# A nanobody on the helical face of UMP-CMP kinase

A glutamate sits amid a mostly helical face of UMP-CMP kinase, where the starting nanobody meets it with a histidine, a leucine and an arginine. All structures and binding effects here are computed estimates that only experiments could confirm.

Target sequence: MKPVVVFVLGGPGAGKGTQCARIVEKYGYTHLSAGDLLRDERKRPGSQYGELIENYIKEGEIVPVEITISLLKRAMDQTMAANSQKNKFLIDGFPRNEDNLQGWNKTMDGKADVSFVLFFDCDNEICIGRCLERGKSSGRSDDNRESLEKRIHTYLQSTRPIIDLYERMGKVRRVDASKSVDEVFEKVVQIFDKEG

Starting nanobody: QVQLVESGGGLAQAGGSLRLSCAASGRLSHILLMAWFRQPPGKEREFVAAGIVRGSHTYYADSVKGRFTISRDNAKNTVYLQMNSLKPEDTAVYYCAAAHLFDPRNEEYYDYWGQGTQVTVSS

The predicted pose of the binder on its target:
Amino acid sequence: MKPVVVFVLGGPGAGKGTQCARIVEKYGYTHLSAGDLLRDERKRPGSQYGELIENYIKEGEIVPVEITISLLKRAMDQTMAANSQKNKFLIDGFPRNEDNLQGWNKTMDGKADVSFVLFFDCDNEICIGRCLERGKSSGRSDDNRESLEKRIHTYLQSTRPIIDLYERMGKVRRVDASKSVDEVFEKVVQIFDKEG
Amino acid sequence: QVQLVESGGGLAQAGGSLRLSCAASGRLSHILLMAWFRQPPGKEREFVAAGIVRGSHTYYADSVKGRFTISRDNAKNTVYLQMNSLKPEDTAVYYCAAAHLFDPRNEEYYDYWGQGTQVTVSS
């Protein structure tokens, strides 16, 4: 049985994680965050992946996308090995740019089925406000407006074109993420009841 | 797509040395690993060594650690296997392989393979 993948995309502050958790609870998807997989692997004792990732970081180099895709594939393979019926995945935070997409297409063609892109579309100022409010409790230095504006700029330059490509293929399902969590999830339910 | 051509095989005496080369050509973007596997007479193909293309990490089978060294010349797109302190047990067809994804010891993850080069180590 092949993994069936939904790419979950949207700008910073679009509420992707909250919605993914609710989709998991209601529909039994497995949620994979590319960023979390990388961070968690760096913390895993004795991991050959973790040693490799740390070496790139120490040398000031970008982690090759093939490592990220390898972690995603391993997570999907492990999930399906434990239960072959759990073949449905939400991949959050990937692909983020053209290199990610090219790497995925080169390595995963014929090995996974990309069903659709779930796009959480949110006004940039609303997303900034959400991130700033969240950052008050964390006290993190990167939760300031200047940092968020840079992340949004990167998203618009690198990730939005990927969403546009999938839209031209008829594979995007857009959700207006400026609404409340419950209102956003009502639309998500409509999508997944029909196609999930 | 990707072509891999091995050279440098031949006959050696126990305790001797050989250096294998693997020239890669074609569309080399997104190759993460290059590796050597070997198939001893009458046995399954087994992992020997692998190296990260854009980095310095290397991986070795326990049976060759300390004796074999994998290296790479990025300008020539060539991977080498320096084999020292050769044993009759190292007799095998040696294959070069390349992979997009990271699982250095798992031959199922390797997408491209060379034709192989024979190494024979006499006692």

That glutamate is target E66. Numbering runs sequentially along each chain, without an antibody scheme. Every change is made in the nanobody, on the best design so far, called the parent.

## The CDR3 tip and its surroundings

The first design combines L32→R, F102→R and D111→S. In CDR1, L32 rests on target P64, E66 and I67. In CDR3, F102 lies against target Q48, Y49 and L52, with backbone hydrogen bonds to Y49 and S70, while D111 grazes target K111. Relative to the parent, predicted binding deteriorates sharply. No reliable pose emerges, plausibly because two greasy contacts now have to accommodate charge.

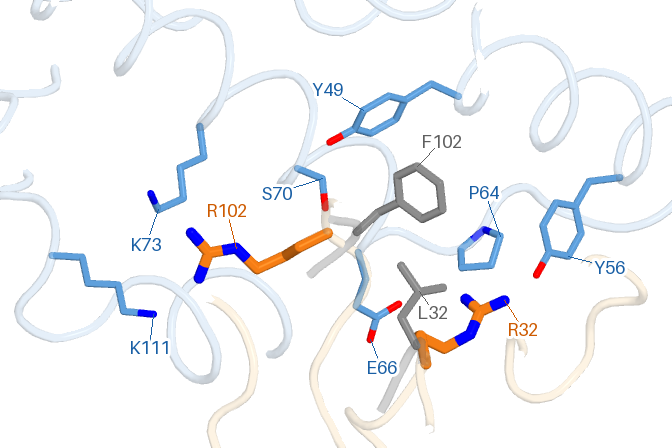
F102→R and L32→R overlaid on the parent's pose near target Y49 and E66, with old side chains gray, new ones orange and target residues blue. The close-ups each come from a single predicted structure, whose polar contacts are dashed; only those that persist from model to model count as bonds in the text.

Next, F102→V shrinks that ring and R105→H replaces a CDR3 residue that brushes target Q48. This sequence is predicted to bind more loosely. V102 keeps only its contacts with Y49, H105 has no steady partner, and the pose shifts, moving binder R54's salt bridge from target E66 to E61. Valine is probably too short to span the patch.

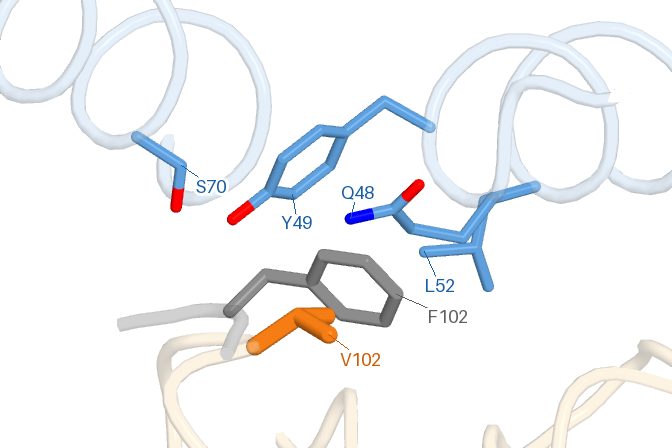
F102→V beside target Q48, Y49, L52 and S70.

Y59→R and Y109→R replace a CDR2 tyrosine lying against target Q48 and a CDR3 tyrosine hydrogen-bonded to target D77. The computed effect on binding is strongly unfavorable. No dependable pose remains, so the contacts cannot tell us which change is responsible.

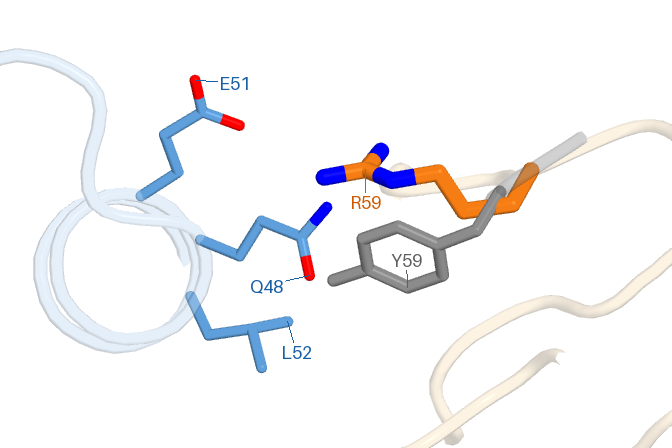
Y59→R near target Q48, E51 and L52.

## CDR1 and CDR3 along the neighboring helices

H30→Y and L101→F enlarge two side chains. In CDR1, H30 hydrogen-bonds to target E66 and touches G103; in CDR3, L101 meets target I69, K73 and T107. The nanobody is now predicted to bind more readily, and this design becomes the parent. Y30 lies across target V65, E66, Q102, G103 and K106 and hydrogen-bonds to D99, while F101 meets target S70, K73, T107, M108 and K111. Glycine leaves room on a helix surface, which may suit the tyrosine ring, though this design cannot apportion credit.

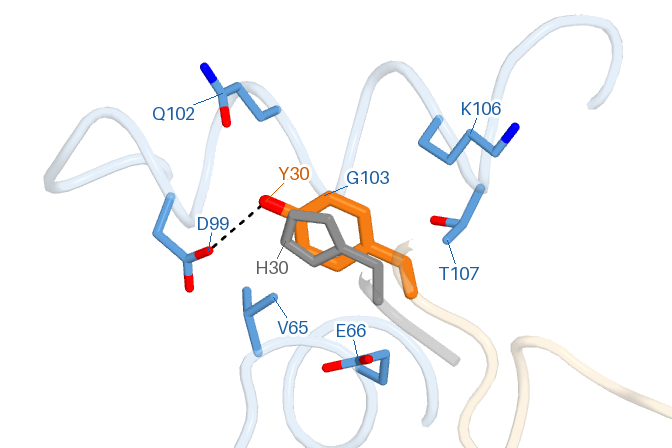
H30→Y among target E66, D99, Q102, G103 and K106.

Y30→R gives up that ring and its bond to D99, and L32→F replaces a leucine now touching target E66 and I67. Predicted binding stays about level, and the parent stands. R30 forms salt bridges with target E66 and D99 while lying along G103 and K106; F32 covers target P64, E66 and I67. Pairing with both acids may compensate for the lost ring.

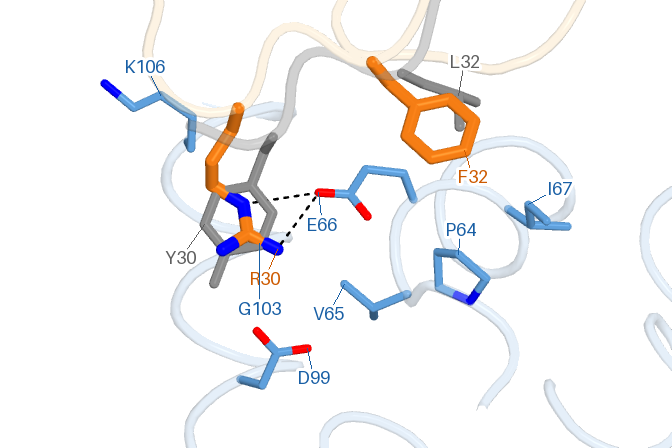
Y30→R and L32→F around target P64, E66 and D99.

F101→T and F102→V shrink the adjacent rings that face target K73 and T107 on one side and Y49 and L52 on the other. This sequence is expected to bind far more loosely. It has no trustworthy pose, perhaps because two short, branched side chains leave too little nonpolar surface to seat CDR3.

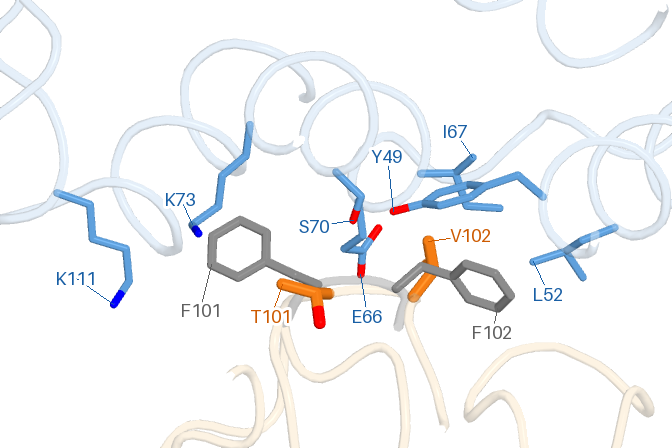
F101→T and F102→V overlaid on the parent's pose near target Y49, S70 and K73.

The next design carries R27→E, Y30→Q and F101→H. R27, in CDR1, sits near the like charge of target K106, Y30 reaches target D99, and F101 leans on target K73 and T107. The predicted effect is heavily unfavorable. The model finds no convincing pose; any attraction between E27 and K106 is presumably outweighed by making two contact residues more polar.

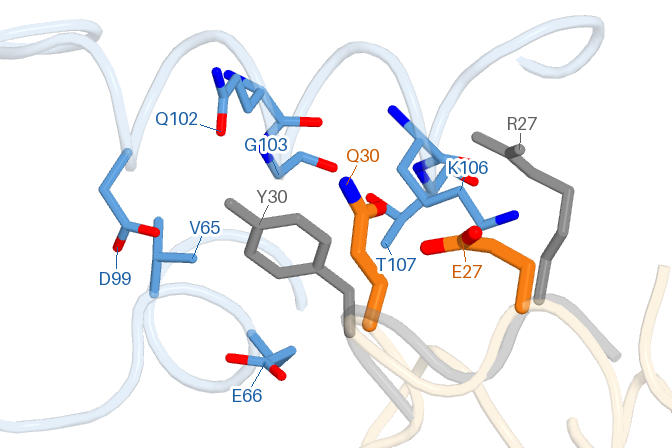
Y30→Q and R27→E overlaid on the parent's pose near target D99 and K106.

## The CDR2 edge and the CDR1 contacts

R27→S removes the charge beside target K106, and G55→L adds a side chain where CDR2 skims target Y56. The nanobody is predicted to bind much as before, so neither change is kept. S27 hydrogen-bonds to K106, and L55 meets target N55, Y56 and E59. However, binder L32 loses target I67, and binder R54 again trades E66 for E61, so gains and losses may cancel.

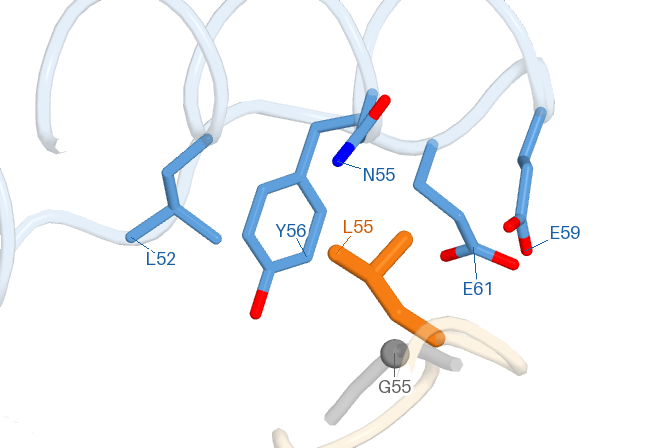
G55→L beside target N55, Y56 and E59.

Y30→H comes with H57→T and R105→D. Y30 spans target V65 to K106, H57 in CDR2 rests on target L52 and N55, and R105 brushes target Q48. Against the parent, computed binding falls steeply. H30 bonds to E66 but misses D99, V65 and Q102; T57 only grazes its neighbors; D105 has no steady contact; and binder H100 leaves target K106. Histidine's shorter reach is one candidate cause.

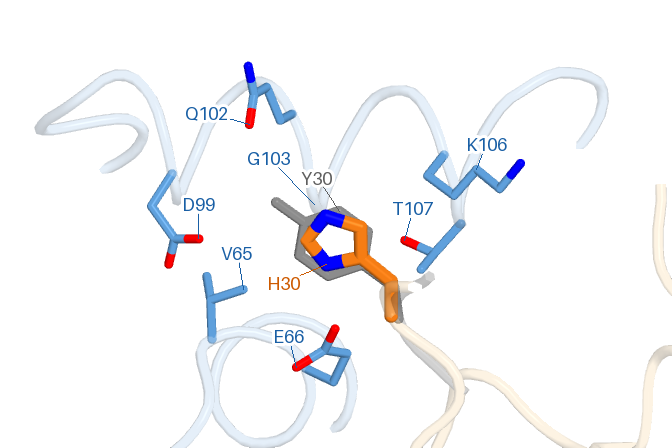
Y30→H near target E66, D99 and Q102.

Y30→V and L32→F again alter the two CDR1 residues touching target E66. This sequence is predicted to bind much more loosely. V30 touches only target K106, F32 meets P64 and E66, and binder H100 loses K106. This design differs from the earlier R30/F32 design only at position 30, so the gap between them belongs to valine, which probably lacks the length and polar tip to engage the acids.

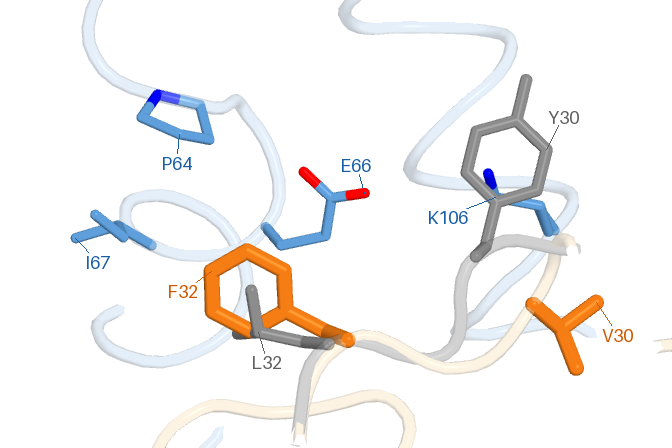
Y30→V and L32→F near target P64, E66 and K106, with the parent overlaid on the new pose.

## Nonpolar contacts and the D99 region

I52→V trims a CDR2 residue touching target L52, and F101→L restores leucine where the ring meets target S70, K73, T107, M108 and K111. The computed effect is favorable, and both changes pass into the new parent. V52 still touches L52, while L101 meets target I69, S70, K73 and T107. The contacts offer no clear explanation, but a ring at 101 appears dispensable, which points toward Y30 as the source of the earlier gain.

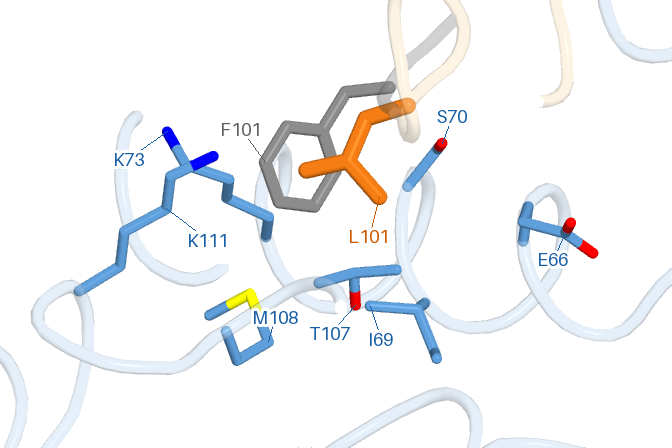
F101→L among target I69, S70, K73 and T107.

L32→Y and L101→R replace the leucine on target P64, E66 and I67 and the one between target I69, K73 and T107. The nanobody is now expected to bind far less readily. No credible pose is found. Arginine may be repelled by K73, and tyrosine's hydroxyl may fit poorly at 32, but the two effects cannot be separated.

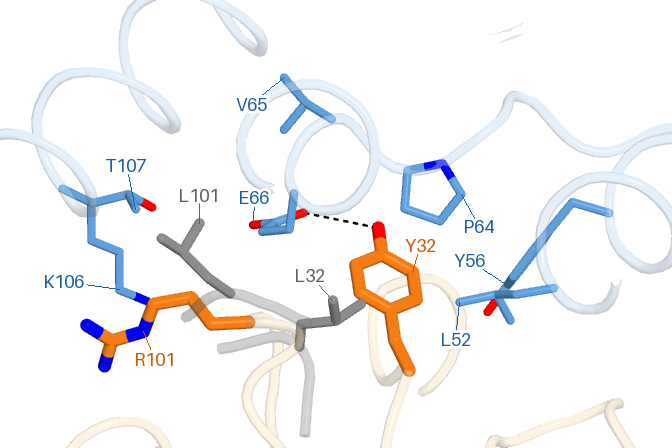
L101→R and L32→Y overlaid on the parent's pose near target P64, E66 and T107.

Y30→H and R105→D are now paired without a change at 57. In this parent, Y30 hydrogen-bonds to target Q102 and to both the side chain and backbone of D99, while R105 still brushes target Q48. Predicted binding deteriorates greatly. H30 bonds to E66 instead, and D105 finds no steady partner. Losing the tyrosine's network is the likelier cause, although the charge reversal at 105 accompanies both returns to histidine and could contribute.

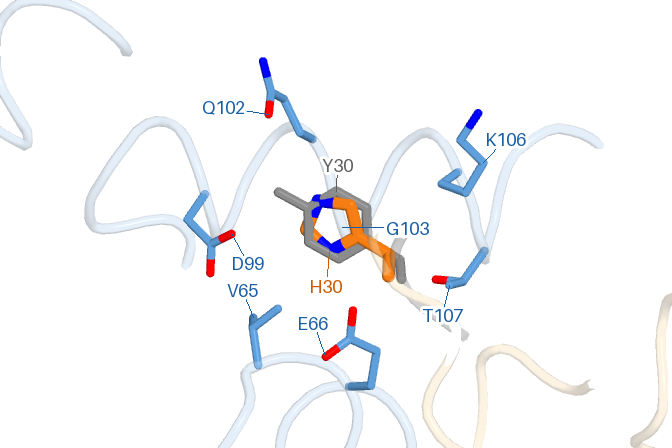
Y30→H beside target E66, D99, Q102 and G103.

## Around target N55 and Y49

R27→M, V53→T and H57→T alter the arginine near target K106, a CDR2 valine with no steady contact, and the histidine on target L52 and N55. This sequence is predicted to bind more tightly and becomes the parent. M27 grazes K106, T53 remains out of steady contact, and T57 keeps L52 while hydrogen-bonding to N55. Binder S56 also gains a hydrogen bond to target E59. Less repulsion and better polar pairing may both help, though T57 made no such bond in its earlier setting.

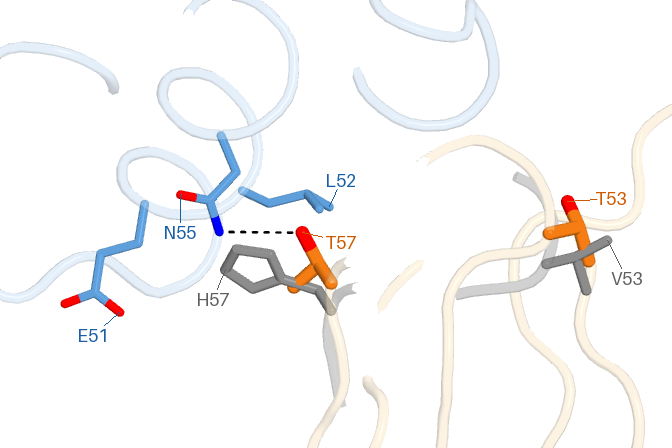
H57→T and V53→T near target E51, L52 and N55.

F102→W enlarges the ring on target Q48, Y49 and L52, while Y112→D replaces a CDR3 residue grazing target K106. The predicted effect on binding is markedly unfavorable. W102 retains the same partners, D112 has no steady contact, and binder Y109 gains a bond to target D77 as binder H100 loses K106. These modest shifts do not readily explain so large a drop.

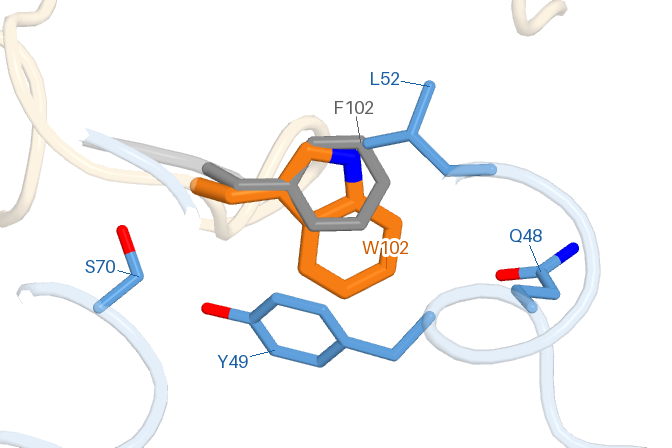
F102→W against target Q48, Y49, L52 and S70.

## What this surface asks of a binder

The best design carries R27→M, H30→Y, I52→V, V53→T and H57→T. Its modelled interface is confident, and its predicted binding is far better than the starting nanobody's.

Final sequence: QVQLVESGGGLAQAGGSLRLSCAASGMLSYILLMAWFRQPPGKEREFVAAGVTRGSTTYYADSVKGRFTISRDNAKNTVYLQMNSLKPEDTAVYYCAAAHLFDPRNEEYYDYWGQGTQVTVSS

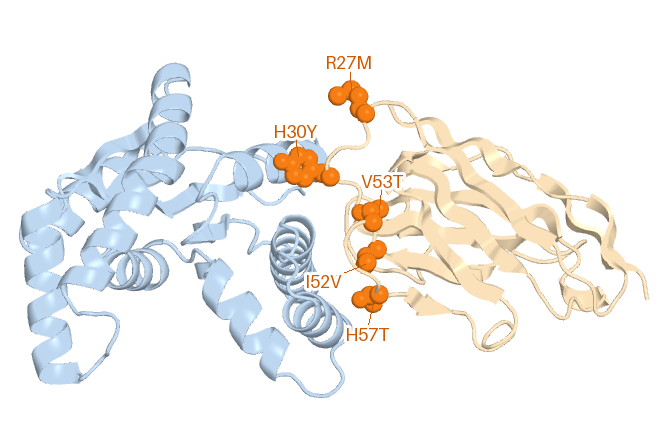
The final complex, with the target pale blue, the binder pale orange and side chains that differ from the start as orange spheres.

The predictions favor a long side chain with a polar tip at binder position 30, lying over target G103 and reaching D99. Tyrosine serves, and arginine is comparable when paired with F32. They favor nonpolar residues at three places: L32 on target P64 and I67, leucine or phenylalanine at 101 beside target K73 and T107, and F102 on target Y49 and L52.

Around these, binder R54 pairs with target E66, H100 rests on target K106 and T107, and the small hydroxyl residues S56 and T57 bond to target E59 and N55. A neutral residue at 27 may ease repulsion from K106.

The predictions argue against short side chains at 30 or 102, charge at 32, 101 or 102, and small polar residues at 101. They also advise caution with replacing the outer tyrosines or enlarging F102. Because these changes all came in combinations, most of the warnings remain inferences.